Design review of a nanobody against a Sulfuricurvum winged helix-turn-helix protein

The target is a winged helix-turn-helix domain-containing protein from unclassified Sulfuricurvum, or possibly one domain of it: MTPTTKRTGMVQTVLEWLKSGREITALEAARMWDELNLRNKISILRADGWPIHSREEKHNGKVFKVYFLDGCKNA

The starting nanobody, numbered sequentially and not by an antibody scheme, is: QVQLQESGGGLVQAGGSLRLSCAASGSISNISGTGWYRQAPGKQRELVAVIGKGFTYYADSVKGRFTISRDNAKNTVYLQMDSLRPEDTAVYYCNASQGGYTYRFYWGQGTQVTVSS

The two are predicted to dock like this:
């Protein structure tokens, strides 16, 4: 079992990124934070009640999800 | 299926107050968060406040002026809006998020808030 701070830390890191108006993808999370299970972190936040939206984007024939908290402002 | 009914909008002078209500009905189990978004003309819908499991959140533009609260017995979430400014003018939408097989959002019909200077 990972330490509570580390588990809370990555979930909190994702949350703070989204609260700043930024979007996140699985590839970006892996590149920026070595986070290989972004979907799990999003699921935790959603279960707590954070309104994390998603859209699908297509790049080079591959479909991936983009997650965001604020639907309008991508700062 | 979840239905959300907003009420409490209206016209108010700058510096005034309004209280919005969002009553939820239907299959309301597994609702994990309820919040308020607003949409001014020509703008996208922006997040204003959220109440979830053990937390509240406010956009910077409304911190200290708006308060979100929940009455679980009535399945109703409130947004108390104080020190209103003309830039708070918008249609306010209640939003509920629900888990299950697919994560879903539900939206109310919206209630107009107009703040005159």
């Amino acid at each position: 079992m990972t330490p509570t701070t580390k588990r809370t830390g990555m979930v909190q890191t994702v949350l703070e990124w989204l609260k700043s108006g930024r979007e996140i993808t699985a590839l970006e999370a892996a590149r920026m934070w070595d986070e290989l299970n972004l979907r799990n972190k999003i699921s935790i936040l959603r279960a707590d009640g954070w309104p994390i939206h998603s859209r699908e984007e297509k790049h080079n024939g591959k479909v991936f999800k983009v997650y965001f908290l604020d639907g309008c402002k991508n700062a | 299926q979840v239905q959300l009914q907003e009420s409490g909008g209206g016209l108010v002078q700058a510096g005034g107050s309004l209280r919005l209500s969002c009553a939820a009905s239907g299959s309301i189990s597994n609702i994990s968060g309820t919040g308020w978004y607003r949409q001014a003309p020509g703008k996208q819908r922006e997040l204003v406040a959220v109440i979830g499991k053990g937390f509240t959140y406010y956009a910077d533009s409304v911190k200290g002026r708006f308060t979100i609260s929940r009455d679980n017995a009535k399945n109703t979430v409130y947004l108390q809006m104080d020190s209103l400014r003309p830039e708070d003018t918008a249609v306010y939408y209640c939003n509920a998020s629900q888990g299950g097989y697919t994560y879903r959002f539900y939206w109310g019909q919206g209630t107009q808030v107009t703040v005159s200077s």

All structures and mutation effects described here come from computation, and none has been measured in an experiment.

The first variant changes the binder's Ser32 to Gly and Gly33 to Asp in CDR1, Val50 to Ile in CDR2, and Phe105 to His in CDR3. In the starting design, which is the initial baseline, Ser32 hydrogen-bonds to the backbone of target Arg46 and rests on Ala47, while Gly33 grazes target Gly49. Val50 lies against target Pro51, and Phe105 covers target Pro51, Ile52 and His53. Predicted binding is greatly reduced. No reliable bound pose emerges, and the loss cannot be assigned to any one mutation.

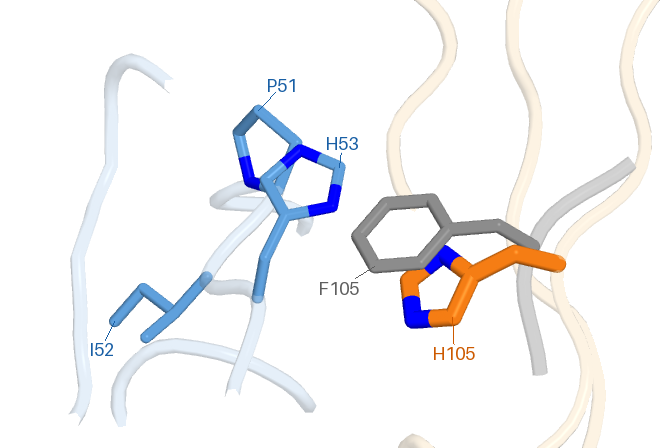
Binder Phe105 to His is overlaid on the baseline pose, with the old side chain gray, the new one orange, and target Pro51, Ile52 and His53 blue. Each close-up shows one of several predicted models, with close polar atoms joined by dashes; the discussion ignores those that don't recur across predictions.

The next variant combines Ser32 to Asp, Gly33 to Ile, Phe55 to Val and Ser97 to Asn. Besides the same CDR1 pair, this alters a CDR2 ring that spans target Asp48, Gly49 and Trp50, and a CDR3 serine that just reaches target Gly49. It is expected to be a much weaker binder. The model cannot place it with confidence, so there are no new contacts to interpret.

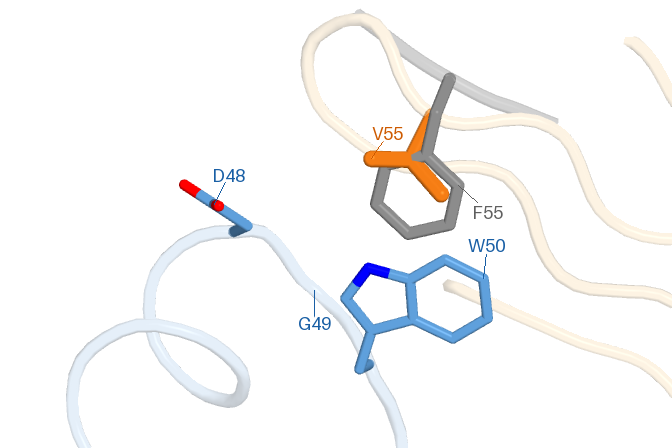
Binder Phe55 to Val is overlaid on the baseline pose beside target Asp48, Gly49 and Trp50.

Gly33 to Asp is then made alone, adding a charged side chain where the binder only brushes target Gly49. Predicted binding is sharply reduced, with no dependable pose. This mutation is thus enough for a loss like that of the first variant. Glycine probably allows a close approach that leaves little room for a carboxylate and its surrounding water.

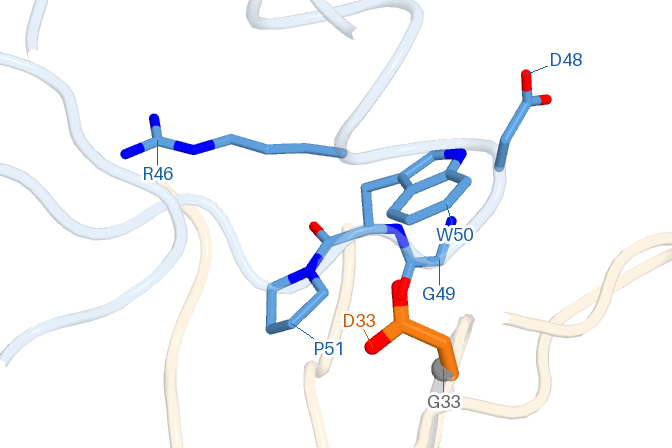
Binder Gly33 to Asp is overlaid on the baseline pose near target Arg46 and Asp48 through Pro51.

In CDR3, Tyr103 to Trp replaces a residue that leans on target Arg46 and hydrogen-bonds to the backbone of target Trp50. The variant is expected to be a stronger binder and becomes the baseline. Trp103 gives up the hydrogen bond but keeps target Arg46 and adds Pro51, Ile52 and His53, while binder Phe105 lets go of target Ile52. The broader packing of the indole ring appears to be worth more than the lost bond.

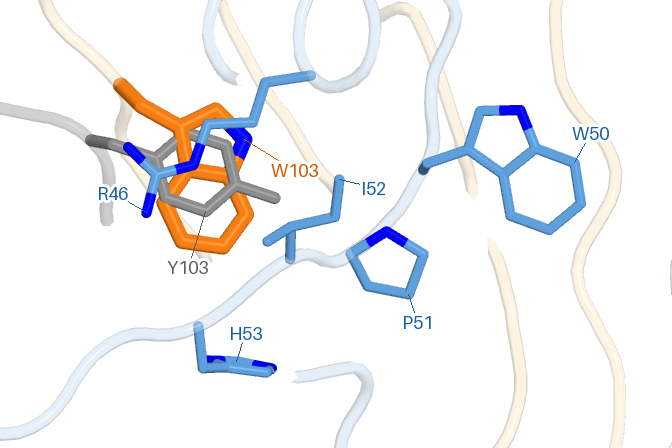
Binder Tyr103 to Trp is shown with target Arg46, Trp50, Pro51, Ile52 and His53.

With Trp103 in place, Ser97 to Ala removes the hydroxyl from the CDR3 residue that skims target Gly49. Predicted binding is greatly reduced. Ala97 has no lasting target contact, and Trp103 leaves target Pro51, Ile52 and His53, while it and Ser32 settle against target Ala47. The serine may support the loop shape that positions the tryptophan, despite touching so little of the target itself.

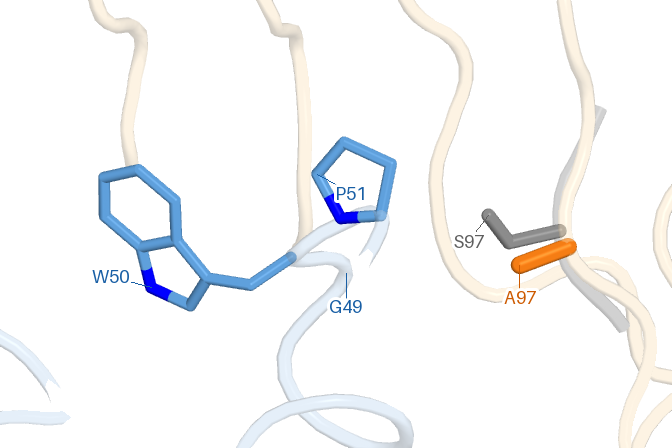
Binder Ser97 to Ala is shown with target Gly49, Trp50 and Pro51.

Phe105 to Thr puts a small polar residue in place of the CDR3 ring that now rests on target Pro51 and His53. Predicted binding is essentially unchanged, and the baseline keeps Phe105. Thr105 only grazes target His53, and the binder's framework Leu47 loses target Pro51. The ring seems dispensable, perhaps because Trp103 already covers the same patch.

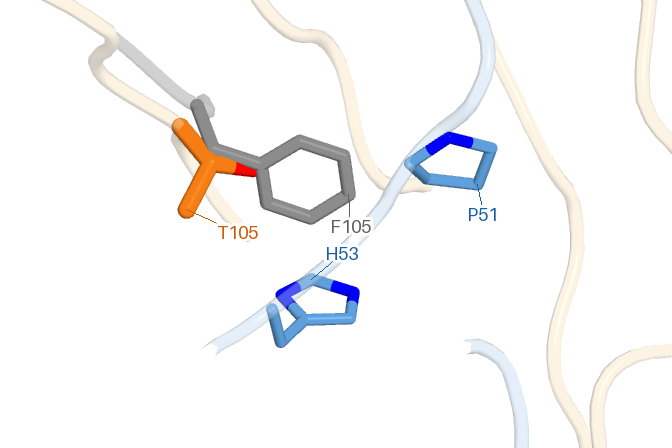
Binder Phe105 to Thr is shown with target Pro51 and His53.

Gly33 to Arg brings a long, positive side chain to the CDR1 position beside target Gly49. A much weaker binder is expected, and no convincing complex is found. Since both charges fare badly here, lack of space is a likelier explanation than the sign of the charge.

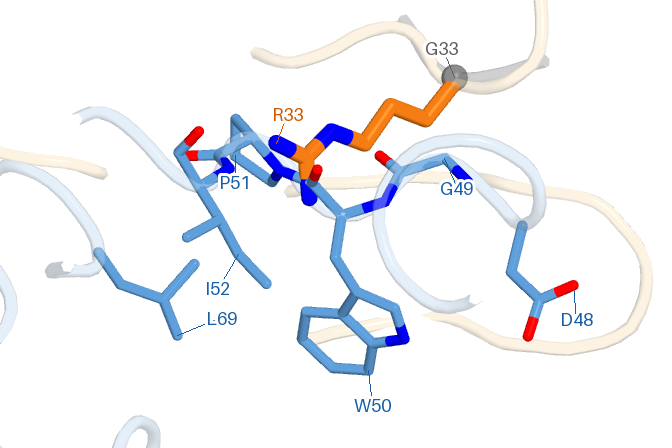
Binder Gly33 to Arg is overlaid on the baseline pose near target Asp48 through Ile52 and Leu69.

Gly33 to Leu places an uncharged, hydrophobic side chain at that same light contact. Predicted binding is reduced, though less severely than with Asp or Arg. Leu33 finds no stable partner. Ser32 loses its bond to target Arg46, Leu47 leaves target Pro51, and Phe55 leaves target Gly49. New contacts from Val50, Lys53 and Phe105 to target Trp50, Ala47 and Ile52, respectively, do not compensate. The binder apparently shifts to accommodate the added bulk.

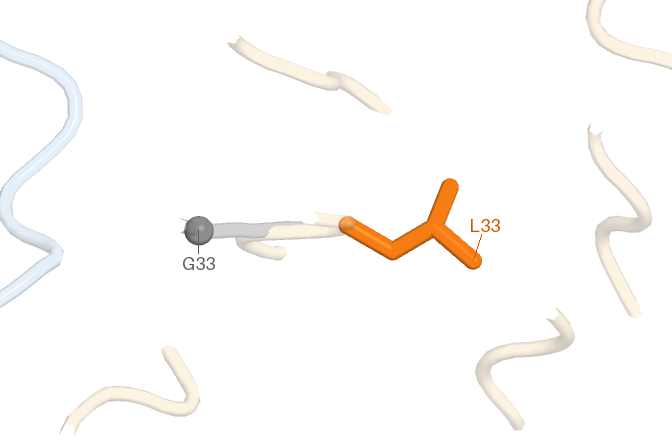
Binder Gly33 to Leu is shown with the old binder overlaid on the new pose and no target residue near enough to draw.

Another variant joins Gly52 to Tyr and Tyr57 to Phe in CDR2 with Gly100 to Asn and Tyr101 to Arg in CDR3. In the baseline, Gly52 skims target Asp48, Tyr57 lies on target Lys19 and Trp50, Gly100 brushes target Ser43, Arg46 and Ala47, and Tyr101 meets target Arg39 and Ser43. Predicted binding is greatly reduced, and the pose is too uncertain to read. Crowding at the former glycines is plausible, but no mutation is isolated.

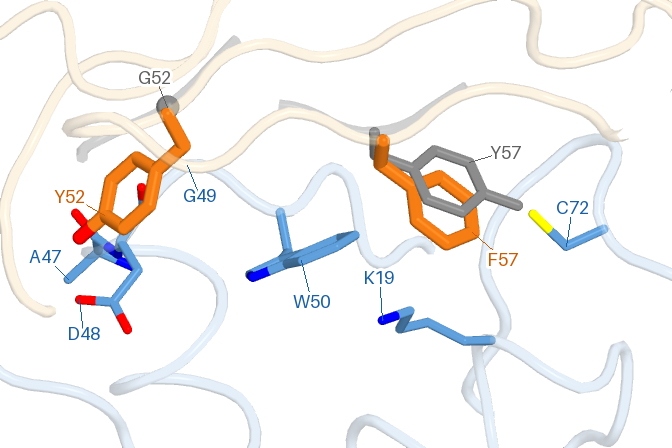
Binder Tyr57 to Phe and Gly52 to Tyr are overlaid on the baseline pose near target Lys19, Ala47 through Trp50, and Cys72.

Within CDR3, Gly99 to Leu, Gly100 to Asp, Trp103 to Tyr and Phe105 to Leu come together. Both glycines lightly touch the target helix around Arg46 and Ala47, while the two rings share target Pro51 and His53, with Trp103 also on Arg46 and Ile52. This variant is expected to be a weaker binder. Leu99 reaches target Ala47, Asp100 has no steady partner, and Leu105 keeps the phenylalanine's contacts. Tyr103 retains target Arg46 and bonds to the backbone of target Trp50 and Ile52, but Leu47 and Phe55 lose target Pro51 and Gly49, respectively. The result fits the earlier preference for tryptophan, though the other mutations may contribute.

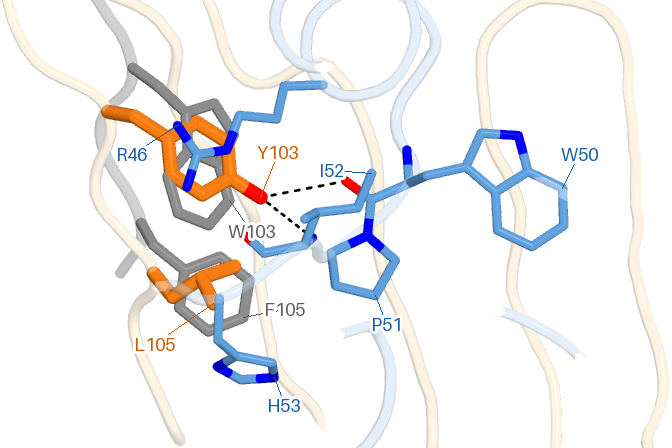
Binder Trp103 to Tyr and Phe105 to Leu are shown with target Arg46 and Trp50 through His53.

Lys53 to His alters a CDR2 residue that sits against target Asp48 and shares a backbone hydrogen bond with it. Predicted binding is reduced. The new histidine keeps both interactions, but Trp103 trades target Pro51 and Ile52 for Ala47, Phe105 picks up target Arg46 and Ile52, and Leu47 loses target Pro51. Lysine's positive charge may suit the nearby aspartate, although the local contacts alone do not explain the difference.

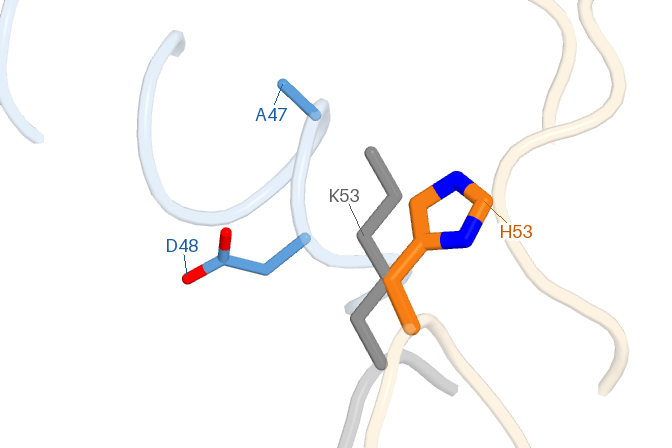
Binder Lys53 to His is shown with target Ala47 and Asp48.

The next combination is Gly33 to Leu, Gly54 to Arg, Phe55 to Asn and Ser97 to Lys. Gly33 and Ser97 both graze target Gly49, Gly54 in CDR2 just reaches target Thr4, and Phe55 covers target Asp48 through Trp50. It is expected to be a far weaker binder, and no trustworthy pose results. Leu33 is already unfavorable alone, and the other mutations probably add to the disruption.

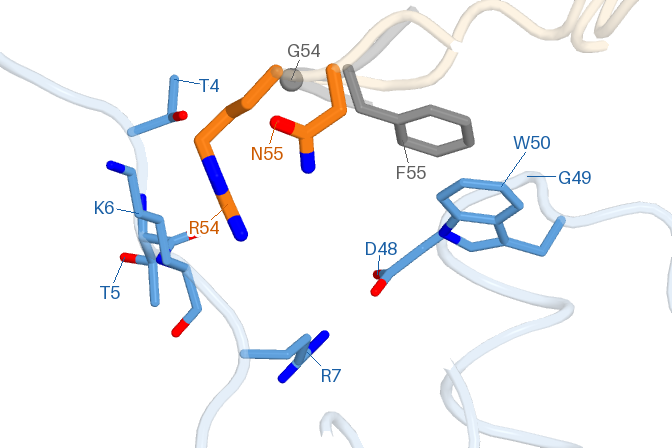
Binder Phe55 to Asn and Gly54 to Arg are overlaid on the baseline pose near target Thr4 through Arg7 and Asp48 through Trp50.

Val50 to Ile and Lys53 to Gln in CDR2 are paired with Gly100 to Ser and Tyr101 to Arg in CDR3. The first two positions contact target Pro51 and Asp48, respectively, while Gly100 skims the target helix and Tyr101 lies on its Arg39 and Ser43. Predicted binding is reduced. Ile50 adds target Trp50 and Gln53 preserves the lysine's contacts, but neither new CDR3 residue holds on to the target. Leu47 exchanges target Pro51 for a backbone bond to Gly71, Ser32 and Trp103 gain target Ala47, and Trp103 again leaves target Pro51 and Ile52. That displacement, the lost tyrosine packing or the missing lysine charge could each matter.

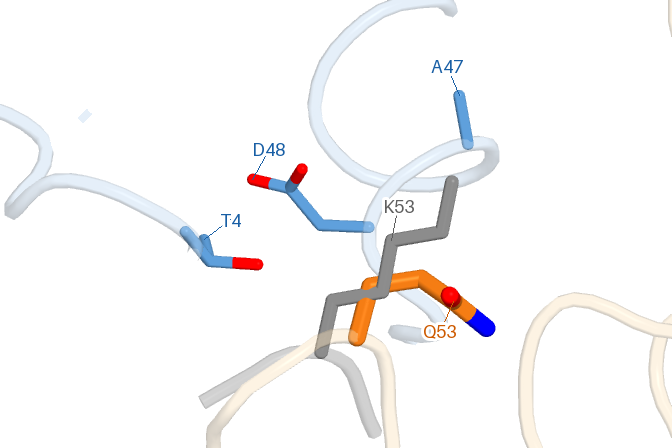
Binder Lys53 to Gln is shown with target Thr4, Ala47 and Asp48.

A variant spanning all three loops carries Ile28 to Val, Ser32 to Leu, Tyr57 to Phe and Phe105 to Thr. In the baseline, Ile28 in CDR1 has no regular target contact, and Ser32 bonds to the backbone of target Arg46 and Ala47. Tyr57 rests on target Lys19 and Trp50, and Phe105 on target Pro51 and His53. Predicted binding is improved, and all four mutations join Trp103 in the baseline.

Val28 remains out of contact, Leu32 lightly touches target Arg46 through Gly49, Phe57 keeps the tyrosine's partners, and Thr105 grazes target His53. Leu47 loses target Pro51, and Trp103 loses target His53. These contacts do not explain the gain. Thr105 is neutral alone, so one possibility is that Leu32 and Phe57 spare the interface the cost of stripping water from hydroxyl groups, but neither is tested separately.

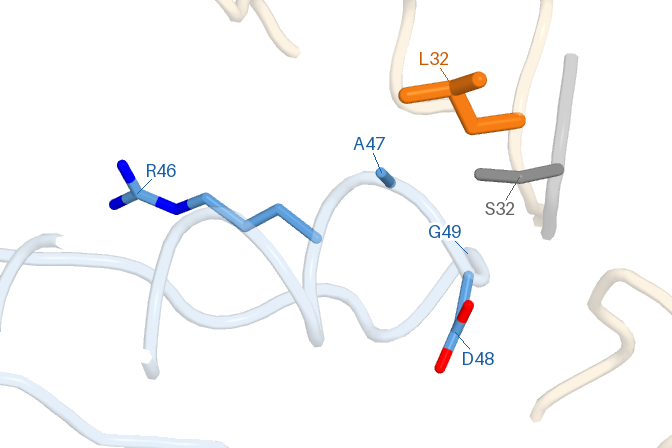
Binder Ser32 to Leu is shown with target Arg46, Ala47, Asp48 and Gly49.

Gly99 to Gln adds a polar side chain at a CDR3 position with no consistent target contact in this baseline. Predicted binding stays about the same, and the mutation is not kept. Gln99 also finds no partner, though Thr105 sits more firmly on target His53. The glutamine probably points into solvent.

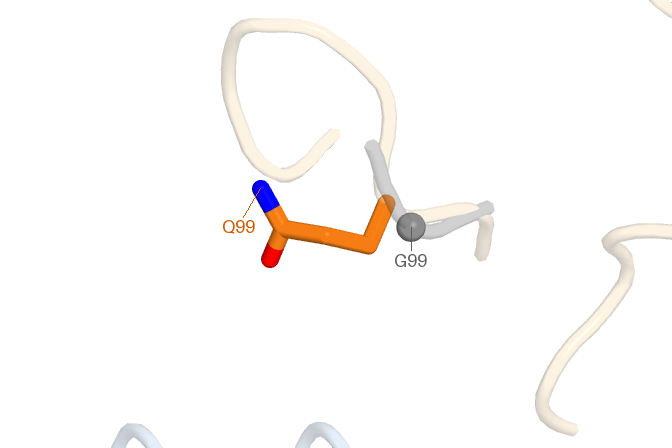
Binder Gly99 to Gln is shown with no target residue close enough to draw.

At the neighboring position, Gln98 to His replaces another CDR3 residue that does not steadily engage the target. This leaves predicted binding effectively unchanged, so the baseline stands. His98 likewise makes no lasting contact, and Thr105 again settles onto target His53. The side chain at 98 seems to contribute little in either form.

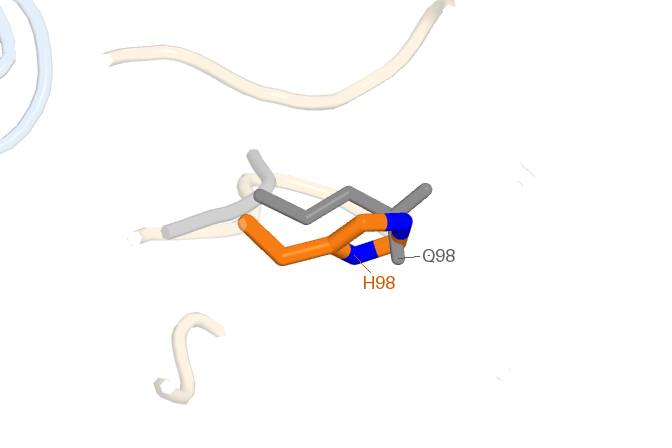
Binder Gln98 to His is shown with no target residue within drawing range.

Leu32 to Ser, Phe57 to Tyr, Trp103 to Tyr and Thr105 to Phe together restore the starting sequence apart from Val28. The outgoing Leu32 brushes target Arg46 through Gly49, Phe57 meets target Lys19 and Trp50, Trp103 covers target Arg46, Pro51 and Ile52, and Thr105 skims target His53. A weaker binder is expected. Ser32 and Tyr103 recover their bonds to the backbone of target Arg46 and Trp50, Tyr57 keeps the same partners, and Phe105 spans target Pro51 through His53. In the framework, Gln39 bonds to target Asn74 and Trp107 reaches target His53. The added interactions do not offset what is lost, which probably includes the benefit of the indole at 103.

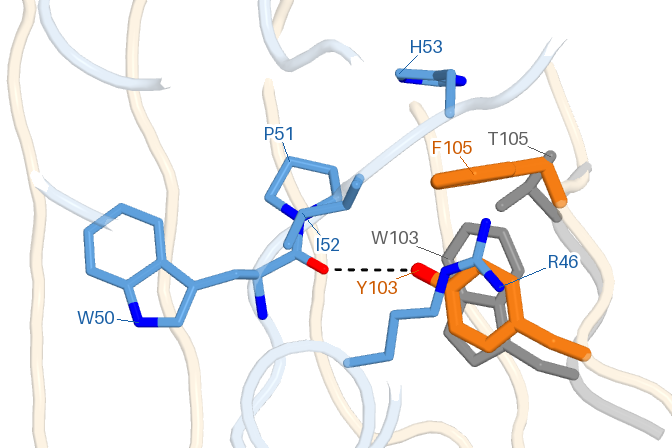
Binder Trp103 to Tyr and Thr105 to Phe are shown with target Arg46 and Trp50 through His53.

Phe55 to Asn, made alone, substitutes a small amide for the CDR2 ring lying across target Asp48, Gly49 and Trp50. Predicted binding is greatly reduced, and the model finds no reliable placement. A glycine leaves the target's backbone exposed here, and a flat hydrophobic ring likely covers it in a way that asparagine cannot.

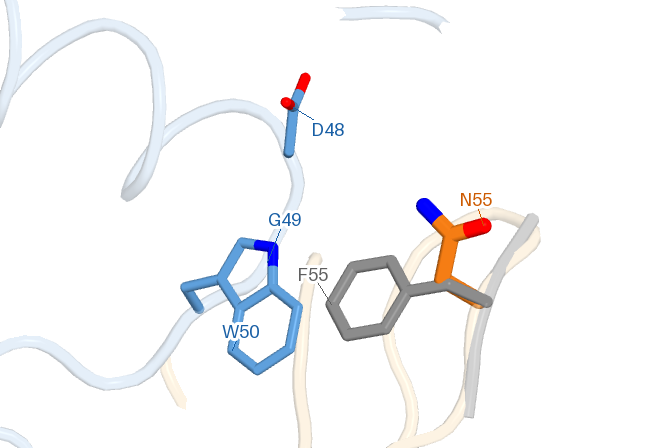
Binder Phe55 to Asn is overlaid on the baseline pose beside target Asp48, Gly49 and Trp50.

The best design overall carries Ile28 to Val, Ser32 to Leu, Tyr57 to Phe, Tyr103 to Trp and Phe105 to Thr. It is expected to be a stronger binder than the starting nanobody, and its interface is modelled with confidence. Its sequence is: QVQLQESGGGLVQAGGSLRLSCAASGSVSNILGTGWYRQAPGKQRELVAVIGKGFTFYADSVKGRFTISRDNAKNTVYLQMDSLRPEDTAVYYCNASQGGYTWRTYWGQGTQVTVSS

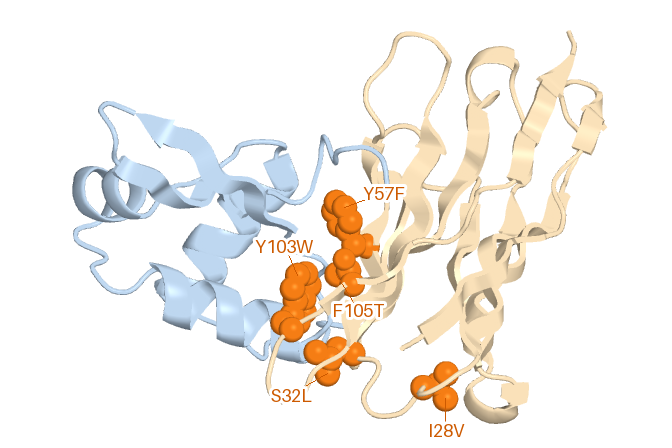
The whole final complex is shown with the target pale blue, the binder pale orange, and side chains that differ from the start as orange spheres.

The predictions favor a binder that covers the target from Arg46 to Ile52, where a helix runs through a loop into a strand, with aromatic and hydrophobic side chains. The clearest preferences are Phe at binder position 55, over target Asp48 through Trp50, and Trp at 103, on target Arg46, Pro51 and Ile52. Around them, Val50 meets target Pro51 and Phe57 meets target Lys19 and Trp50. Lys53, preferred to histidine, pairs its backbone with target Asp48. The framework extends the final interface, although no variant tests it: Tyr37 hydrogen-bonds to target His53, the backbones of Arg45 and Leu47 bond to target Cys72 and Asp70, respectively, and Tyr37, Arg45 and Trp107 gather around target Cys72.

The predictions also favor keeping binder Gly33 and Ser97, slight as their contacts with target Gly49 are. Binder positions 98 and 99 tolerate the polar replacements tried singly, and 105 accepts threonine alongside Trp103, while Val28, Leu32 and Phe57 are supported only as part of a group. The changes to avoid are adding a side chain at 33, putting a small polar residue at 55, and making substitutions that draw Trp103 away from target Pro51 and Ile52, even when they bring new hydrogen bonds.